Mutating a nanobody against a RES domain-containing protein

The target is a RES domain-containing protein from Azospirillaceae.

Target sequence: MTGRPPIGTPLTGTFIRVLTPRWAHRPLSGAGAALTGGRFNRIGQEALYLSADIETAWAEYQQIGSIPRPGLVAGYTVEAGRIVDATREPPLPDLGITPADLGCDWRYRLRIEKREPPTWALADRLIESGGQGLLFRSAVRPGGVNIVLWKVASPAAVSVFDPHDDLPLDAGSWSRGAPP

Starting nanobody sequence: QVQLVESGGGLVQAGDSLRLSCAASGRTSGVQAMGWFRQALGKEREFVAVISWTTNRTYYTDSVKGRFTISRDNAKNTVYLQMNSLKPEDTAVYYCARRDNGQYFWLGRPEDMDYWGQGTQVTVSS

Here is the predicted structure of the unmutated complex.
């Protein structure tokens, strides 16, 4: 369907993610979300989740658990032509989803109710309509904003700011205590 | 004070080309993006093209893709819009716009732009 305009509008910015040390060698990978599903991706759909600020990124990283665990804070530059805005309230753009479903407890629906979250169907429709990603409100930090970037044929441009090569190069235990 | 001055508009025939220029004066730091919007008589202002100052990536509204090219002069805060194969439906006042500093912003939204030029008329006759 090349006759319809792709959904979404241009967005640029810097975003933050807290990476586990085990996976910090793949800062651009959305494969973890594909394994388990995420709020806005069904199982099998690679997706990269980033936050608009460090406090939101940290809250997303620590969601459960009372003891802080090690994490690596990384900055990302995102340049995209087709991002959908799900942060407006009210009125929302017509996304074909109710506000209650957009903000649903997607883990509870998936894990307890054994039902697909309605946000998965939303993501599929947006992807089919040419969307590269979605800007949405954080469920874990009031006022926080996140972005999801889907692995699609024409993806958003994303890069990690690592000018001193501080991130690990592979999964081998390249610890901070490694030789100079 | 940041000021944006457009030039290059005019009256042309369908199929012709025009090149718009937008020169920015005043503060030169902190630019995130510059671009072009247009407003036809009786319509709302609409996105045409934008270029990111940090990556030089360009974005276009669908109706101008392949015909319009946005570019910048790296030595100056100047942006250009090369308009080829002009059609009567391209007739509009063309506005230069600039967005400064922020965590993120929407490139194609008029409300996200911080500065606007006065506009230059482009008229394409059949």
């Amino acid at each position: 369907m090349t006759g319809r305009p792709p959904i979404g509008t241009p967005l640029t910015g810097t975003f933050i993610r807290v990476l586990t040390p085990r996976w910090a060698h793949r800062p651009l990978s959305g494969a973890g979300a594909a394994l388990t599903g995420g709020r806005f991706n069904r199982i099998g759909q690679e997706a990269l989740y980033l936050s608009a600020d460090i406090e939101t990124a940290w809250a997303e990283y620590q969601q459960i658990g009372s003891i802080p665990r090690p994490g690596l804070v990384a900055g990302y530059t995102v340049e995209a032509g087709r991002i959908v805005d799900a942060t407006r309230e009210p009125p929302l753009p017509d996304l074909g989803i109710t506000p209650a479903d957009l903000g649903c407890d997607w883990r509870y629906r998936l894990r307890i109710e054994k039902r697909e979250p309605p946000t998965w169907a939303l993501a599929d429709r947006l992807i089919e309509s040419g969307g590269q990603g979605l800007l949405f409100r954080s469920a874990v930090r009031p006022g926080g904003v996140n972005i999801v970037l889907w692995k699609v044929a024409s993806p958003a441009a994303v890069s990690v700011f690592d000018p001193h090569d501080d991130l690990p190069l592979d999964a081998g235990s390249w610890s901070r205590g490694a030789p100079p | 004070q940041v000021q944006l001055v457009e030039s290059g508009g005019g009256l042309v025939q369908a199929g012709d080309s025009l090149r718009l220029s937008c020169a920015a004066s005043g503060r030169t730091s902190g630019v995130q993006a510059m671009g072009w919007f247009r407003q036809a008589l009786g319509k709302e202002r609409e996105f045409v093209a934008v270029i990111s100052w940090t990556t030089n990536r360009t974005y276009y509204t669908d109706s101008v893709k392949g015909r319009f090219t946005i570019s910048r002069d790296n030595a100056k805060n100047t942006v250009y819009l090369q308009m080829n194969s002009l059609k009567p439906e391209d007739t509009a006042v063309y506005y230069c716009a600039r967005r400064d500093n922020g965590q993120y912003f929407w490139l194609g939204r008029p409300e996200d732009m911080d500065y606007w030029g006065q506009g230059t008329q482009v008229t394409v006759s059949s």

All structures and binding outcomes here come from prediction, and none has been measured.

The first variant makes Y104W and W106A in the binder's CDR3 loop (numbering is sequential along each chain). Y104 rests against target L11, F15, A52 and L135, and W106 against T9, L11, I83, D85 and L135. Next to the starting design, this variant is predicted to bind far worse. No reliable placement emerges. Enlarging one ring while removing the other probably spoils the fit to a largely hydrophobic surface.

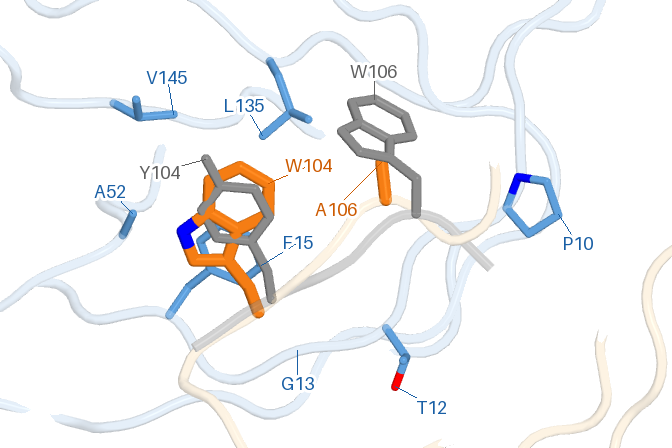
Y104W and W106A near target F15, A52 and L135, with old side chains gray, new ones orange and target residues blue. Dashes in these pictures mark polar contacts in a single prediction; the discussion ignores those that don't recur across predictions.

Next come Y59Q and L107I. Y59, in CDR2, lies against target P10, A80 and G81, while L107 touches P10 and T12 and forms a backbone hydrogen bond with P10. Predicted affinity roughly matches the starting design, which is kept. Q59 only grazes the target, but I107 preserves leucine's contacts, as suits a similar side chain, and binder Y104 gains target V145.

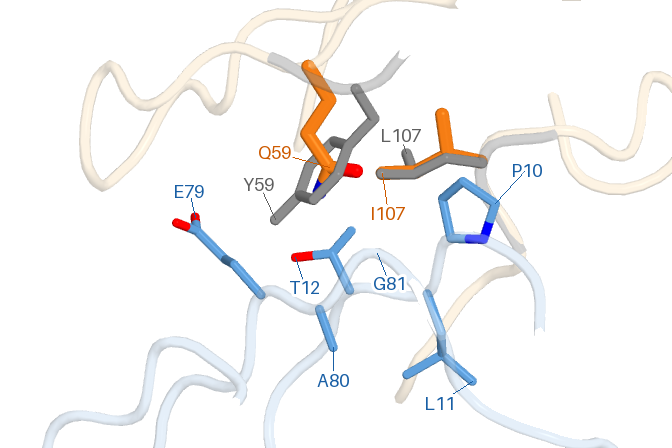
L107I and Y59Q beside target P10, T12, A80 and G81.

Y59S and Y104H replace the tyrosines that meet target P10 and the L11/F15 patch, respectively. When they are modeled, the complex is greatly destabilized. The binder has no dependable position, plausibly because both replacements offer less nonpolar surface.

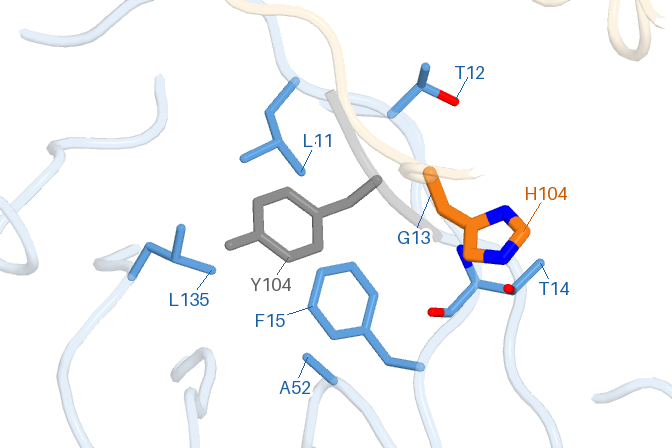
Y104H, overlaid on the earlier pose, near target L11, F15 and L135.

T54V changes a residue at the fringe of target E79, and Y59F removes the hydroxyl from the ring beside P10, A80 and G81. This pair is expected to leave binding about the same and is not kept. V54 makes no lasting contact, and F59 settles against E79 and A80. The hydroxyl seems dispensable at this stage.

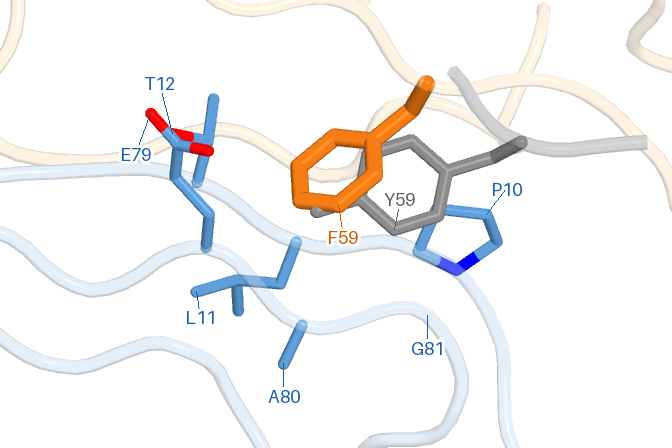
Y59F beside target P10, E79 and A80.

W106L shrinks the ring spanning target T9, L11, I83, D85 and L135, and R109H replaces an arginine salt-bridged to D85. For this variant, predicted binding is lower. L106 no longer reaches T9 or I83, H109 merely brushes R88, and binder S52 and T55 lose their contacts with target E79. New salt bridges from binder E111 and D112 to target R88 apparently cannot compensate.

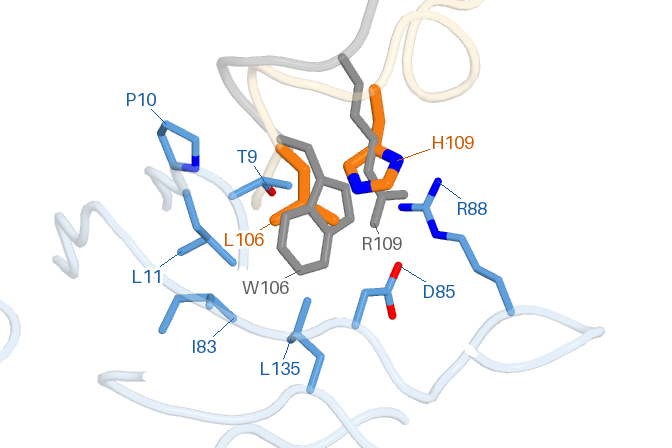
W106L and R109H near target L11, I83, D85 and R88.

The next variant combines T54S, R57K and Y104H. T54 skims target E79, R57 lies against E79 and A157, and Y104 fills the L11/F15 patch. It shows reduced binding in the prediction. S54 makes no stable contact, and although K57 and binder E111 form salt bridges with target E79 and R88, binder S52 loses its hydrogen bond to E79. H104 only grazes T12, G13, T14 and A52, so lost hydrophobic contact is a likely cost.

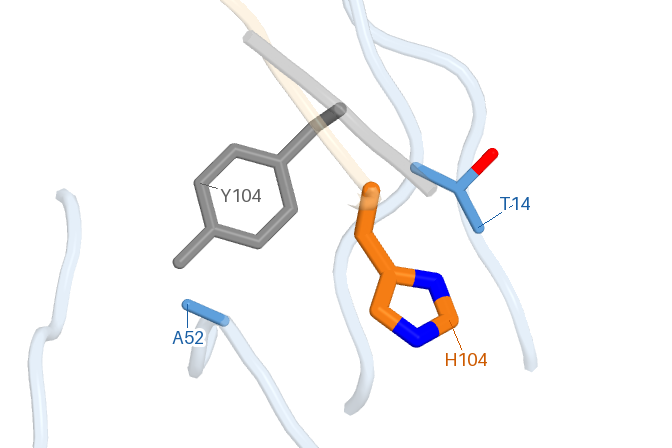
Y104H near target T14 and A52, with the old binder overlaid on the new pose.

Y59S returns with Y104G, removing the rings that meet target P10 and the L11/F15 patch. Against the starting design, still the best so far, this variant is predicted to bind far worse. It finds no credible pose. Glycine presumably leaves the patch uncovered and loosens the loop, though Y59S may contribute too.

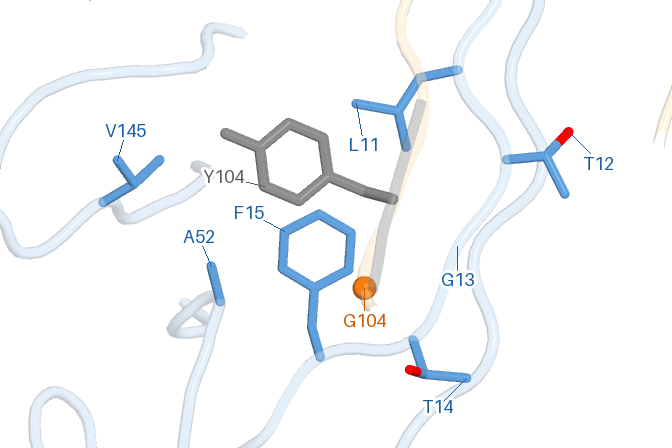
Y104G near target L11, F15, A52 and V145.

L107F alone puts a ring in place of the leucine touching target P10 and T12. Computed affinity decreases. F107 keeps those contacts and the backbone bond to P10, but binder S52 loses its hydrogen bond to target E79. The larger side chain may nudge the binder enough to disturb CDR2.

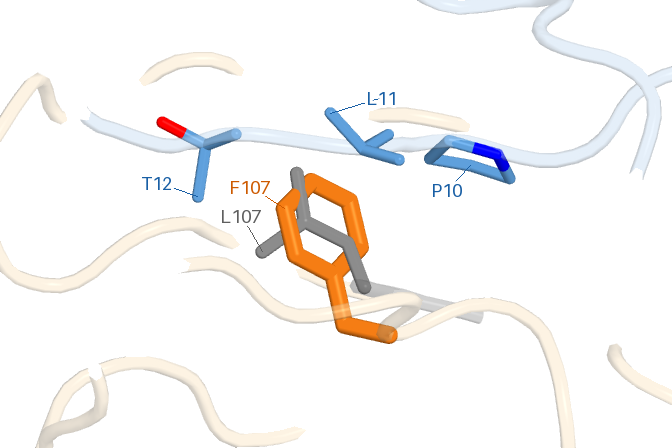
L107F beside target P10, L11 and T12.

T55N changes a residue resting on target E79, and R109G removes the side chain paired with D85. When these are modeled, the complex is strongly destabilized. No trustworthy pose remains. Losing the salt bridge is a plausible cause, but the two mutations cannot be separated.

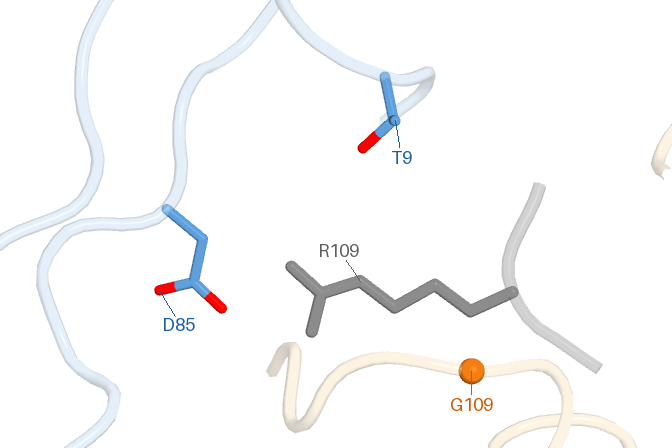
R109G, overlaid on the earlier pose, near target T9 and D85.

W53Y, T54I and N56D all fall in CDR2, where W53 and N56 have no persistent target contact and T54 just reaches E79. This trio is predicted to improve binding, and it becomes the best design so far. Y53 and D56 stay clear of the target, while I54 lightly touches T12, T77 and E79. Such faint contacts do not explain the gain or single out one mutation.

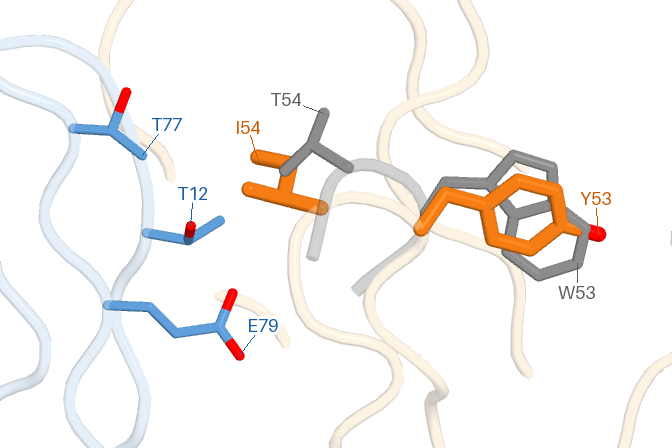
T54I and W53Y near target T12, T77 and E79.

On that new background, F105S replaces a residue that meets target T12 through both its ring and a backbone hydrogen bond. For F105S, predicted binding is higher, and the mutation is carried forward. S105 keeps only the backbone bond. That bond seems to be what matters here, and a small polar side chain may suit this spot better than a large nonpolar ring.

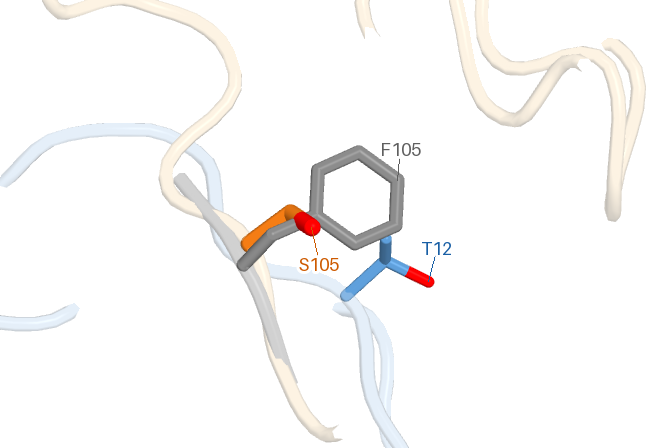
F105S beside target T12.

Q32K, in CDR1, and G108S, in CDR3, alter residues that graze target T12 and P10, respectively. The variant shows improved binding in the prediction, and both mutations are kept. K32 has no lasting contact, S108 brushes T9 and P10, and a salt bridge between binder D62 and target R82 disappears. Serine might steady the loop, but the contacts leave the gain unexplained.

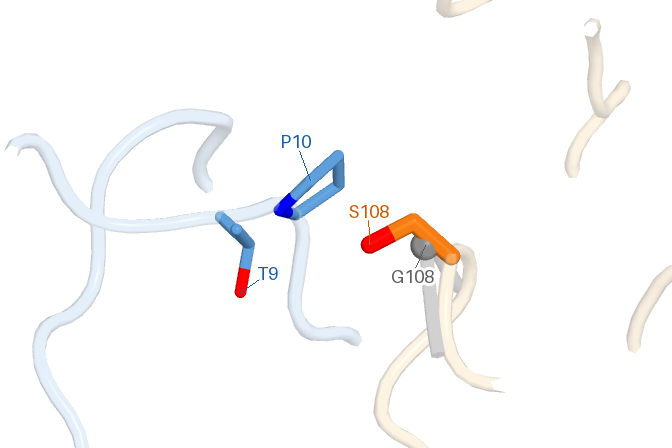
G108S beside target T9 and P10.

W106R and R109Y come next. W106 now covers target L11, I83, D85 and L135, and R109 pairs with D85 while sitting near the like-charged R88. Next to the best design so far, this variant is predicted to bind far worse. R106 takes over the salt bridge and Y109 hydrogen-bonds to D85, but contact with L11 and I83 is lost. The binder shifts, breaking hydrogen bonds from its S52, R57 and Q103. Satisfying D85 seemingly cannot replace hydrophobic coverage.

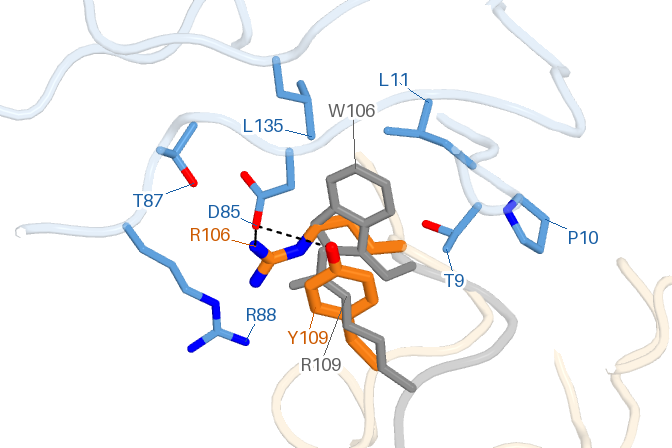
W106R and R109Y near target L11, D85, R88 and L135.

S105T adds a methyl group to the residue whose backbone bonds to target T12. Predicted affinity is about level with the best design so far, so serine stays. T105 makes the same bond, consistent with a position that works through its main chain.

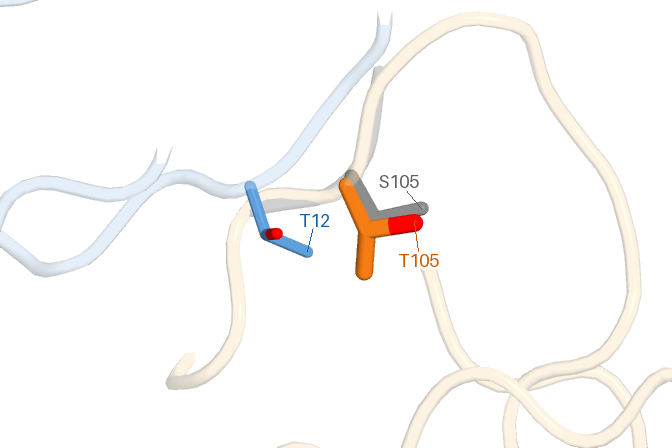
S105T beside target T12.

Y59K, W106N and E111Q follow. Y59 now lies against target P10, E79 and G81 and hydrogen-bonds to E79, W106 covers the L11/I83 surface, and E111 forms a salt bridge with R88. When the three are modeled, the complex is severely destabilized. The binder cannot be placed with confidence, probably because aromatic contacts and a charge pair go at once.

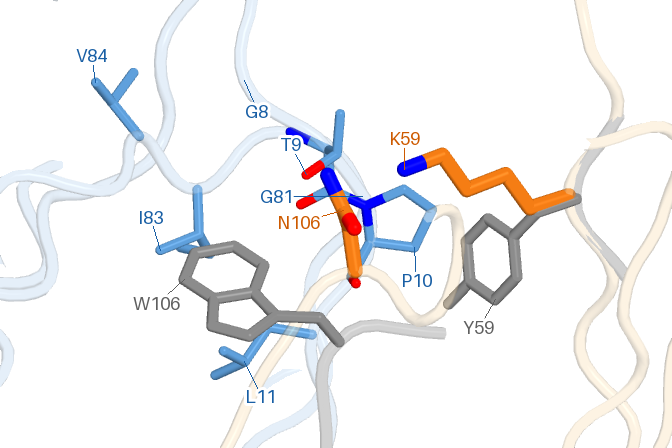
Y59K and W106N, overlaid on the earlier pose, near target P10, L11, G81 and I83.

T55D and Y59R replace residues that both touch and hydrogen-bond to target E79. This pair is expected to worsen binding greatly. No convincing pose results. Aspartate would put a negative charge beside E79, and arginine, though complementary in charge, may fit poorly where the ring lay against P10.

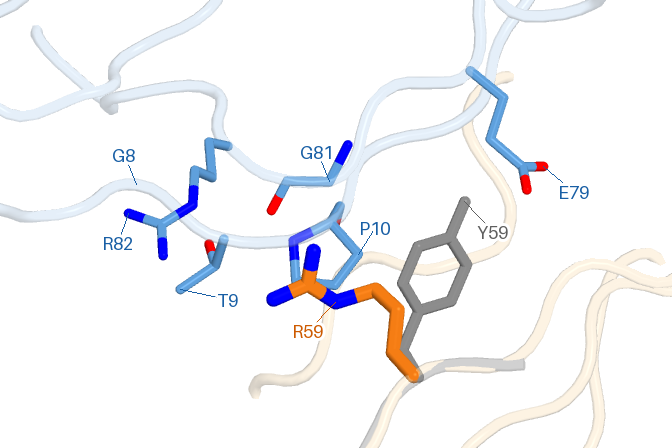
Y59R, overlaid on the earlier pose, near target P10, E79 and R82.

Another variant combines Y59H, Y104W and L107I. Y59 meets target P10, E79 and G81, Y104 meets L11, F15, A52, L135 and V145, and L107 meets P10 and T12. Here predicted binding is lower. H59 keeps P10 and the E79 hydrogen bond, but W104 loses A52 and V145, I107 loses T12, and binder Q103 no longer bonds to the backbone of target A52. Since L107I was tolerated earlier, a poorer fit at 104 or 59 seems likelier.

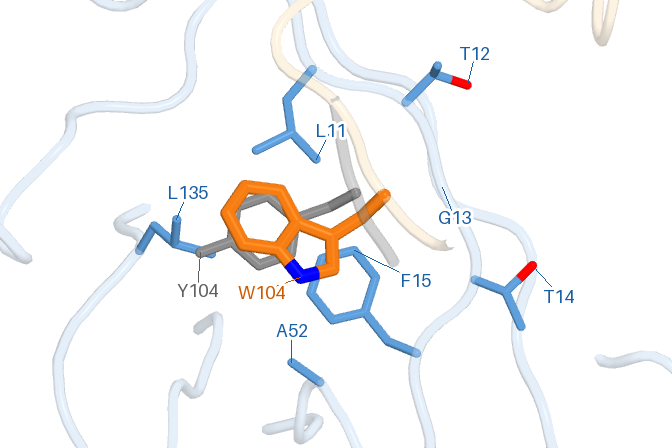
Y104W near target L11, F15, A52 and L135.

Y59H is then paired with L107F, changing residues that both lie against target P10. The variant shows greatly reduced binding in the prediction. No reliable pose is found. L107F was unfavorable alone, and altering a second neighbor of P10 may compound the misfit.

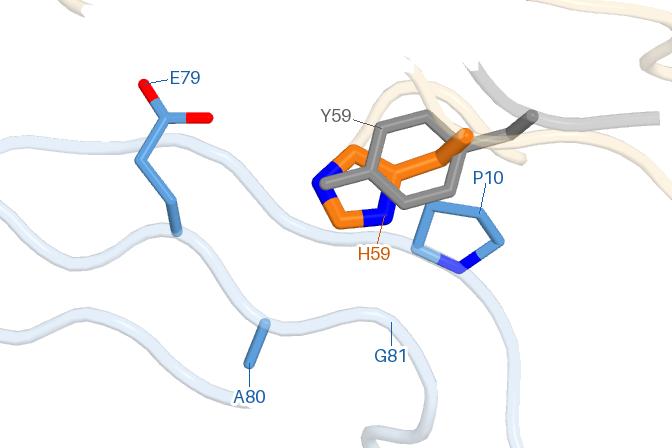
Y59H beside target P10, E79 and G81.

The best design overall carries Q32K, W53Y, T54I, N56D, F105S and G108S. It is predicted to bind far better than the start, with a confidently modeled interface.

Final nanobody sequence: QVQLVESGGGLVQAGDSLRLSCAASGRTSGVKAMGWFRQALGKEREFVAVISYITDRTYYTDSVKGRFTISRDNAKNTVYLQMNSLKPEDTAVYYCARRDNGQYSWLSRPEDMDYWGQGTQVTVSS

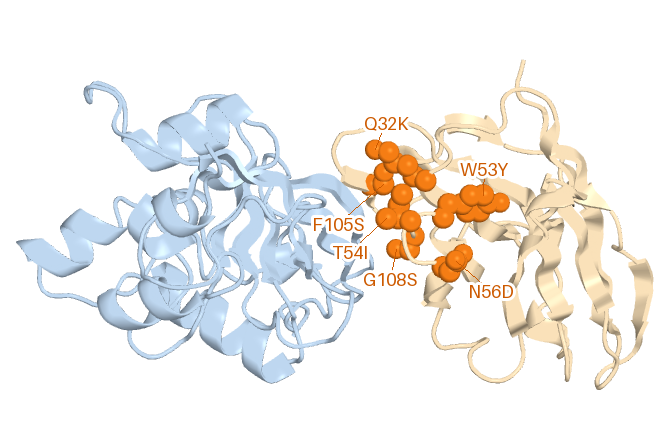
The final complex, with the target pale blue, the binder pale orange and side chains that differ from the start as orange spheres.

The predictions favor a CDR3 that runs along the target's P10 to T14 stretch, with backbone hydrogen bonds from binder Q103, S105 and L107. They favor tyrosine at 104 against target L11, F15, A52, L135 and V145, and tryptophan at 106 against L11, I83 and L135. Every variant replacing either ring fares worse, although each also carries other mutations. Position 105 suits a small polar side chain, serine or threonine, while 107 suits leucine, perhaps isoleucine, and disfavors phenylalanine.

Around this core, the modeled interface pairs binder R109 with target D85 and binder E111 with target R88. In CDR2, S52, T55 and Y59 hydrogen-bond to target E79, and R57 bonds to the backbone of target P155. Position 59 tolerated glutamine and phenylalanine early on, but serine, histidine, lysine and arginine there appear only in weaker combinations.

The predictions argue against trading hydrophobic coverage for salt bridges, removing R109 or placing an acid beside target E79. They favor keeping the central side chains and varying the lightly engaged positions around them, where the gains arise.